The starting design is a 67-residue helical minibinder set against a CENP-V/GFA domain-containing protein. Its third helix lies across strands and loops of the target, while its second helix meets a loop near the target's C-terminus.

Target sequence: MLGDGTGGAGFDPGRDDSVSERETGVPDTPASRQLAGQCFCGGVHYTVADEFRYAMNCHCSNCRRATGSAFKPIAGIEHHKLAVTKGSECLLIVGDATGHDAHCKTCGSFLYSVVRGGEYVHIAMGSLVDAPAIRPSAHIFVGSKAPWFTITDDLPQYEKHVTA

Starting binder: QSLFGNIEGMSPREREFYLGAMKLYETFLRRVEKAAKEGKLTKEKFEELFRQFKQPLFMYALFFAQQ

Structures and binding changes here come from computer prediction, not laboratory measurement. Each design is built on, and compared with, the reference, meaning the best design so far. Replacements are always in the binder, and the residues they touch belong to the target.

Met59 rests on the target's Tyr54 and Met56. Does methionine 59 to glutamine make a poorer binder? Yes, it is predicted to be far poorer, with no reliable placement on the target. A polar amide probably suits this hydrophobic patch badly.

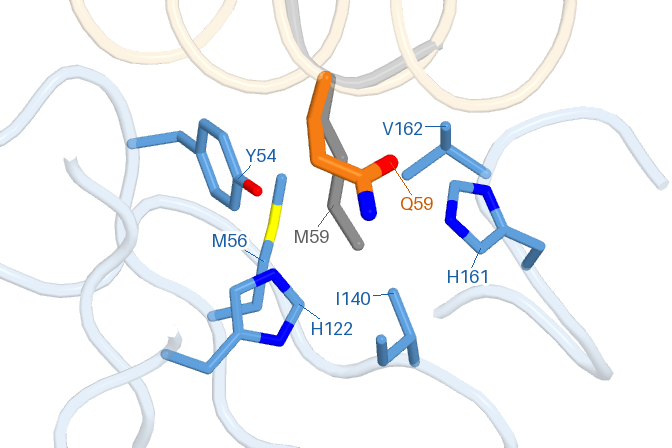
Methionine 59 to glutamine near the target's Tyr54 and Met56, with the old side chain gray, the new one orange and target residues blue. Each close-up shows one of several predicted models, with close polar atoms joined by dashes; the text goes by what most predictions agree on, which may be fewer bonds.

Leu24 touches Tyr158 and Thr163, and Gln52 touches Ser137 and Leu155. After leucine 24 to phenylalanine and glutamine 52 to asparagine, does binding go down? Yes, predicted binding falls steeply, and the binder's position becomes uncertain. The ring may be too bulky or the asparagine too short.

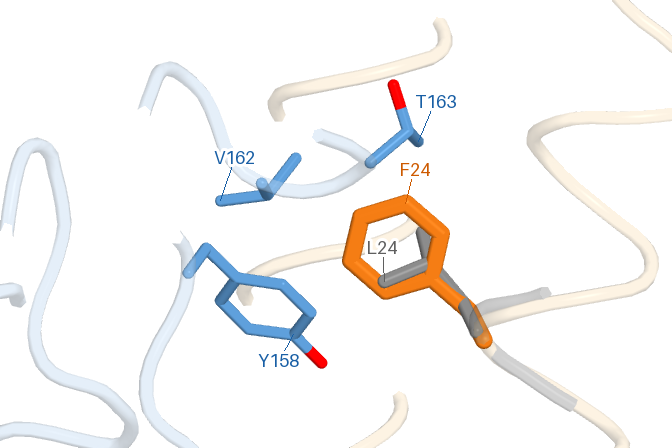
Leucine 24 to phenylalanine, laid onto the earlier pose, beside the target's Tyr158 and Thr163.

Arg31 lies against Pro156, forms a salt bridge with Asp154 and hydrogen-bonds to its backbone. Does arginine 31 to asparagine, with leucine 24 to valine at the Tyr158 contact, make the binder stick better? No, predicted binding is much worse, and no dependable arrangement emerges. Both side chains shorten and a charge disappears, so either replacement could be responsible.

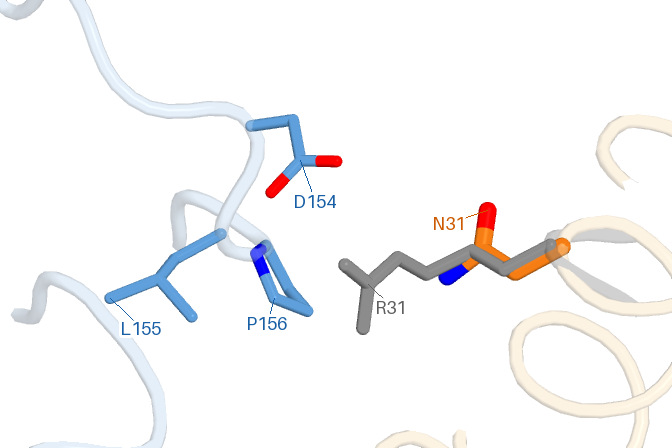
Arginine 31 to asparagine, laid onto the earlier pose, near the target's Asp154 and Pro156.

Ile7 has no lasting target contact, while Pro56 meets the target's Met56, Ser137 and Val162. Would you keep isoleucine 7 to glutamate with proline 56 to isoleucine? Keep them: predicted binding improves, and this becomes the reference. Glu7 stays off the interface, and Ile56 touches Ser137, Ala138 and Val162. Removing proline may steady the helix, though this pair alone cannot assign credit.

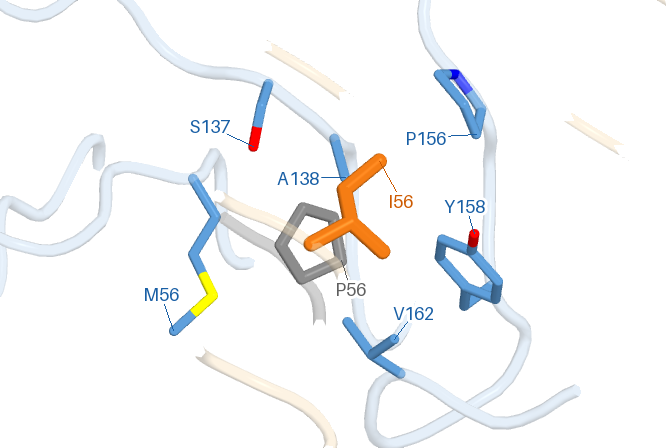
Proline 56 to isoleucine near the target's Ser137, Ala138 and Val162.

Arg31 still holds Asp154 and leans on Pro156. Is arginine 31 to methionine a gain, a loss or neutral? A large predicted loss, leaving no trustworthy pose. Methionine is long but lacks arginine's charge and hydrogen-bond donors, which suggests that the polar link to Asp154 matters.

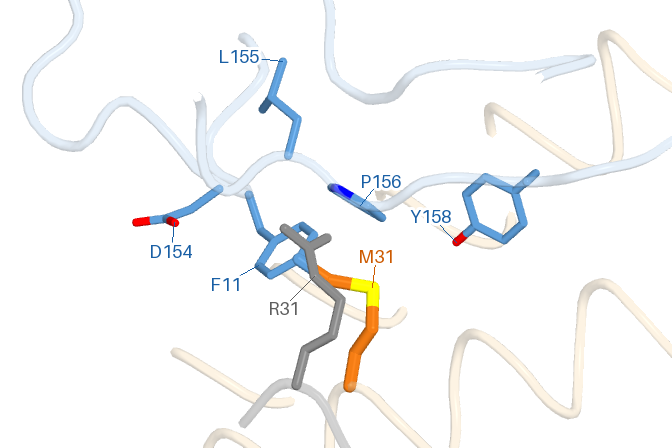
Arginine 31 to methionine beside the target's Asp154 and Pro156.

Gln55 touches Tyr54 and Ile134 and hydrogen-bonds to Ser137 and the backbones of Ala55 and Arg135; Leu62 rests on Arg116 and Tyr120. With glutamine 55 to methionine and leucine 62 to alanine, which way would binding move? Sharply downward, the prediction says. Met55 retains only Ile134, and Ala62 just grazes Arg116. Lost hydrogen bonds and lost packing may both contribute.

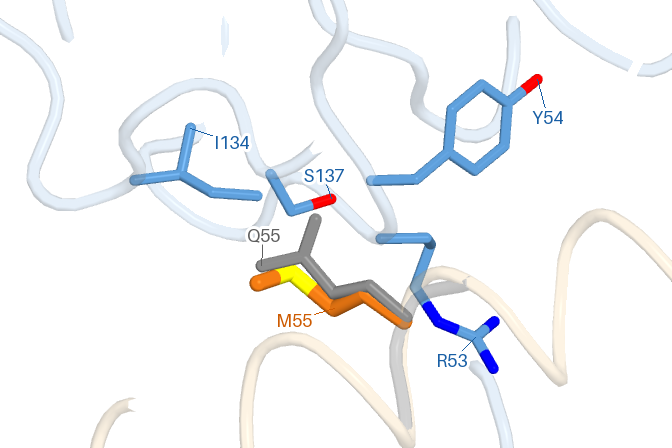
Glutamine 55 to methionine, with the old binder laid onto the new pose, near the target's Tyr54, Ile134 and Ser137.

Arg31 pairs with Asp154, and Phe58 covers Arg53 and Tyr54. Do arginine 31 to glutamate and phenylalanine 58 to aspartate make a poorer binder? Yes, a far poorer one in the model, without a convincing placement. Glu31 would face a like charge and Asp58 gives up a ring, but their effects cannot be separated.

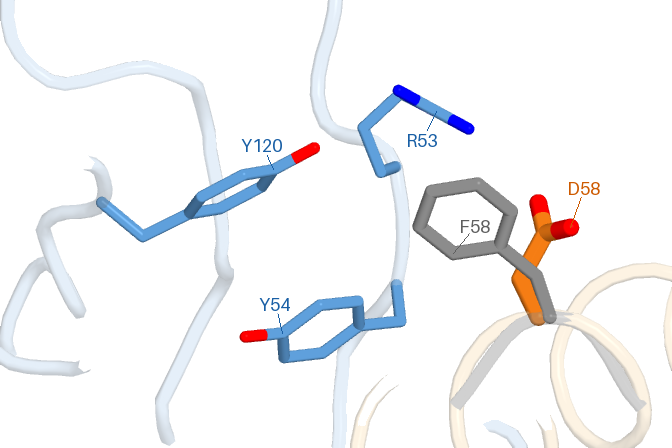
Phenylalanine 58 to aspartate near the target's Arg53, Tyr54 and Tyr120.

Tyr60 touches Val162. After tyrosine 60 to tryptophan, does binding go down? No, it is predicted to stay level, and the reference keeps tyrosine. Trp60 reaches Thr163 as well as Val162, so there seems to be room for a larger ring but little reward.

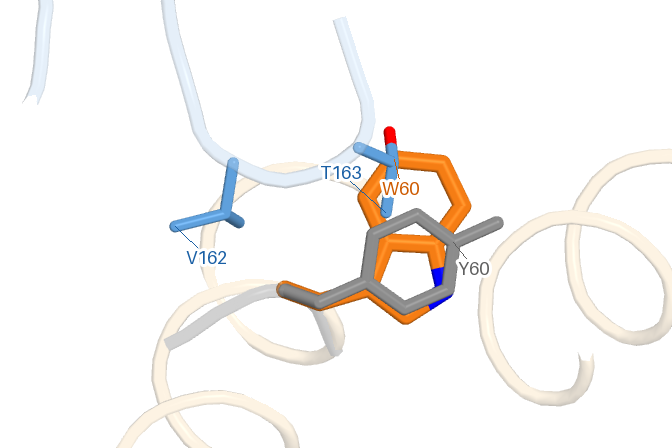
Tyrosine 60 to tryptophan beside the target's Val162 and Thr163.

Ile56 sits among Ser137, Ala138 and Val162. Does isoleucine 56 to tyrosine make the binder stick better? No, predicted binding worsens. Tyr56 touches the target's Met56, Ala138, Ile140, Tyr158 and Val162, and hydrogen-bonds to the Val162 backbone. These added contacts do not explain the decline; perhaps the ring crowds the site.

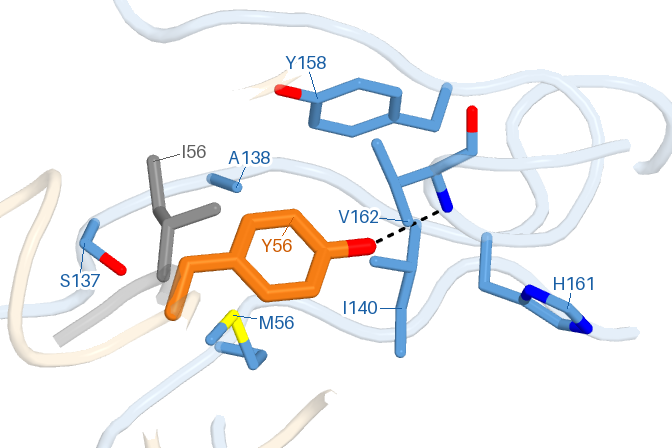
Isoleucine 56 to tyrosine among the target's Met56, Ala138, Ile140, Tyr158 and Val162.

Gln66 lies against Arg116. Would you keep glutamine 66 to glutamate? Keep it: computed binding improves, and the reference now carries Glu66. It preserves the packing and adds a salt bridge to Arg116, a likely benefit of supplying the opposite charge without changing shape.

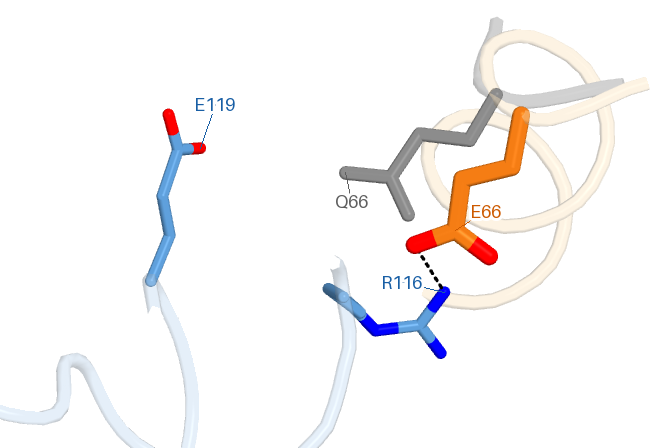
Glutamine 66 to glutamate near the target's Arg116 and Glu119.

Leu24 touches Tyr158 and Thr163, and Lys45 forms a salt bridge with Asp154. Is leucine 24 to phenylalanine with lysine 45 to glutamine a gain, a loss or neutral? A large predicted loss. Phe24 adds Val162 and Ala164, but Gln45 loses hold of the target. Elsewhere, the binder's Thr27 leaves Pro156 and its Ile56 leaves Val162, while its Glu48 and Arg51 approach the target's Arg135, one attracted and one repelled. The ring may shift the binder, or the missing bridge may loosen it.

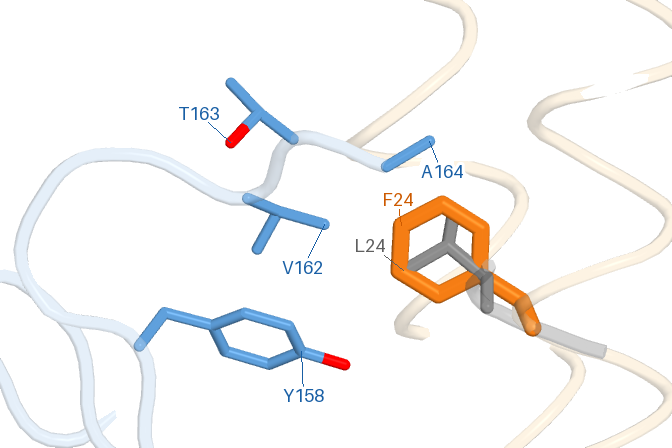
Leucine 24 to phenylalanine near the target's Tyr158, Val162, Thr163 and Ala164.

Met59 now meets the target's Tyr54, Met56 and His161, and Phe63 rests on His161. With methionine 59 to phenylalanine and phenylalanine 63 to asparagine, which way would binding move? Upward, by prediction, and both enter the reference. Phe59 contacts Tyr54, Met56, Ile140 and Val162, while Asn63 hydrogen-bonds to Arg116 and His161. Fuller hydrophobic packing and a better polar match may each help, although the binder's Thr27 and Tyr60 lose their contacts with Pro156 and Val162, respectively.

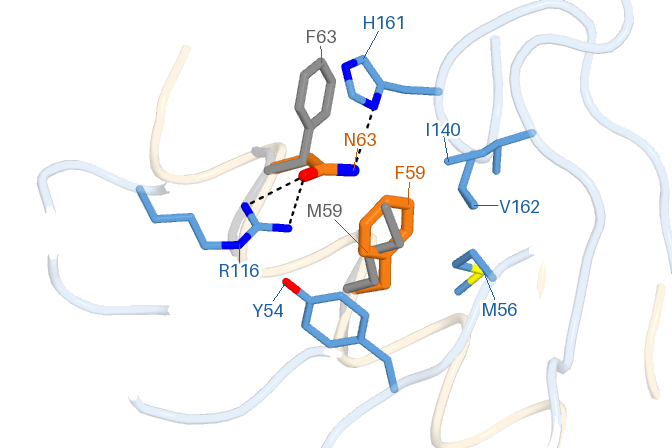
Methionine 59 to phenylalanine and phenylalanine 63 to asparagine near the target's Tyr54, Met56, Arg116, Ile140 and His161.

Leu62 nestles against Tyr54, Arg116 and Tyr120. Does leucine 62 to aspartate make a poorer binder? Yes, it is predicted to be much poorer. Asp62 gains a salt bridge to Arg116 but loses both tyrosines, and the hydrogen bonds from the binder's Gln55 to Ala55 and Asn63 to Arg116 vanish. Nonpolar packing apparently matters more here than charge.

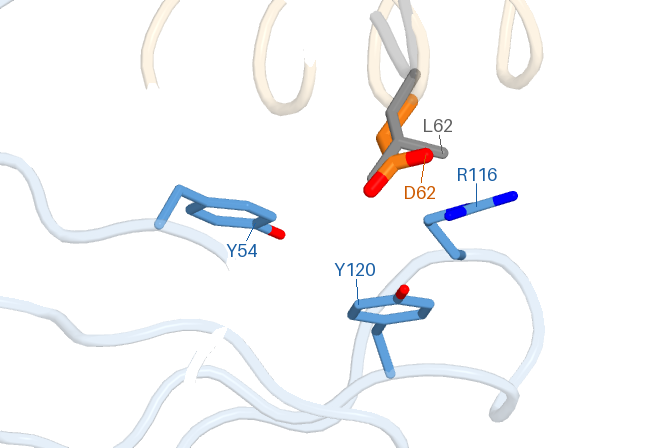
Leucine 62 to aspartate among the target's Tyr54, Arg116 and Tyr120.

Gln55 touches Tyr54 and Ile134 and hydrogen-bonds to Ala55 and Ser137; Phe58 covers Arg53 and Tyr54. After glutamine 55 to aspartate and phenylalanine 58 to isoleucine, does binding go down? No, it stays about level in the model, and the reference stands. Asp55 keeps Tyr54 and the Ser137 hydrogen bond, while Ile58 only brushes Arg53 and Tyr54. That surviving bond may be enough, with the rest of the interface compensating.

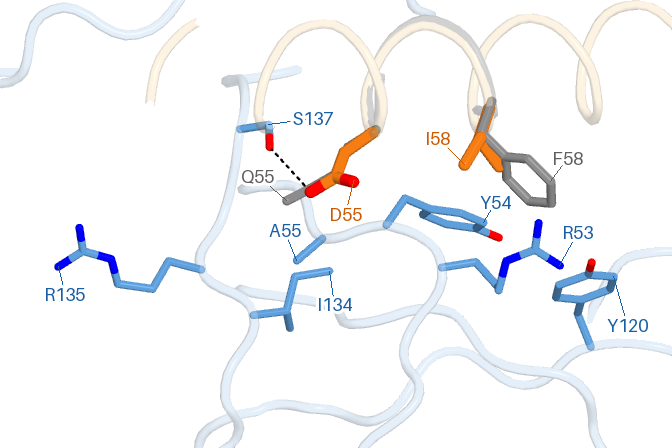
Glutamine 55 to aspartate and phenylalanine 58 to isoleucine near the target's Arg53, Tyr54 and Ser137.

Ile56 still contacts Ser137, Ala138 and Val162. Does isoleucine 56 to proline make the binder stick better? No, predicted binding is worse. Pro56 trades Ala138 for the target's Met56, and the binder's Thr27 regains Pro156. Proline lacks the backbone hydrogen a helix uses, a plausible cost. This reversal suggests that position 56 contributed to the earlier gain made alongside Glu7.

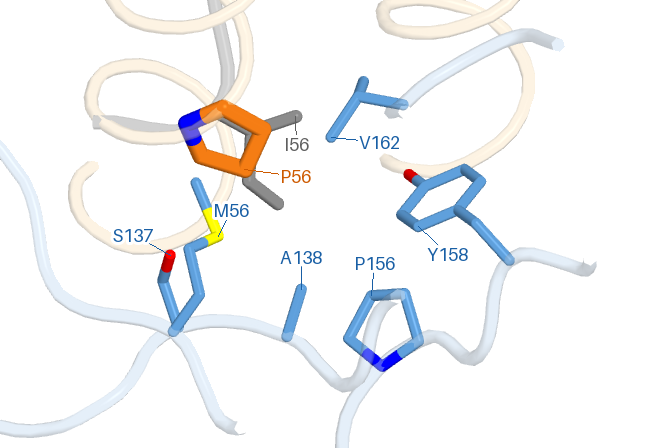
Isoleucine 56 to proline near the target's Met56, Ser137, Ala138 and Val162.

Ile56 has those same partners, and Asn63 hydrogen-bonds to Arg116 and His161. Would you keep isoleucine 56 to proline with asparagine 63 to glutamate? Drop them: predicted binding suffers badly. Pro56 touches Ser137 and Val162, while Glu63 rests on His161 and forms a salt bridge with Arg116. Since proline alone costs less, glutamate probably adds harm, perhaps by giving up asparagine's hydrogen bonds or crowding negative charge near the binder's Glu66.

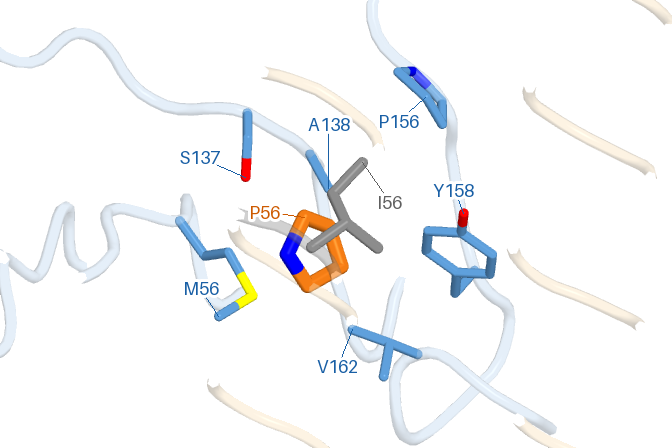
Isoleucine 56 to proline beside the target's Ser137 and Val162.

Starting again from Ile56 against Ser137, Ala138 and Val162, is isoleucine 56 to valine a gain, a loss or neutral? Neutral, as predicted, so isoleucine stays. Val56 loses Ala138 but keeps the other two, and the binder's Thr27 and Tyr60 regain Pro156 and Val162. A compact, branched hydrophobic side chain seems sufficient.

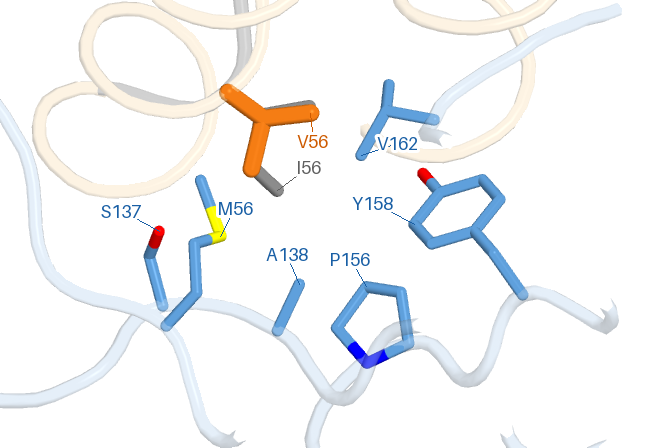
Isoleucine 56 to valine near the target's Ser137, Ala138 and Val162.

The best design overall carries Glu7, Ile56, Phe59, Asn63 and Glu66. It is predicted to bind far better than the start, and its interface is modelled with confidence.

Final binder: QSLFGNEEGMSPREREFYLGAMKLYETFLRRVEKAAKEGKLTKEKFEELFRQFKQILFFYALNFAEQ

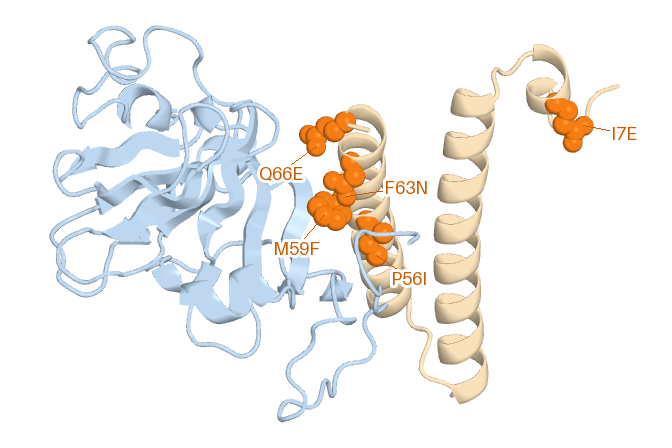
The final complex, with the target pale blue, the binder pale orange and side chains that differ from the start as orange spheres.

For this target, the predictions favor a hydrophobic centre on the binder's third helix: isoleucine or valine at 56 against Ser137 and Val162, phenylalanine at 59 against Tyr54, Met56 and Ile140, and leucine at 62 against Tyr54, Arg116 and Tyr120. Around it they favor polar partners, with Arg31 facing Asp154, a hydrogen bond from position 55 to Ser137, Asn63 joining Arg116 and His161, and Glu66 facing Arg116. Leu24 is worth retaining against Tyr158, though it is only ever replaced alongside another residue. Position 60 tolerates tryptophan, and 58 tolerates isoleucine when paired with Asp55.

The predictions argue against removing the positive charge at 31, placing proline or tyrosine at 56, or putting glutamine at 59 or aspartate at 62. A salt bridge to Arg116 appears useful when it preserves existing contacts, as at 66, and a poor trade when it displaces packing or hydrogen bonds, as at 62 and probably 63.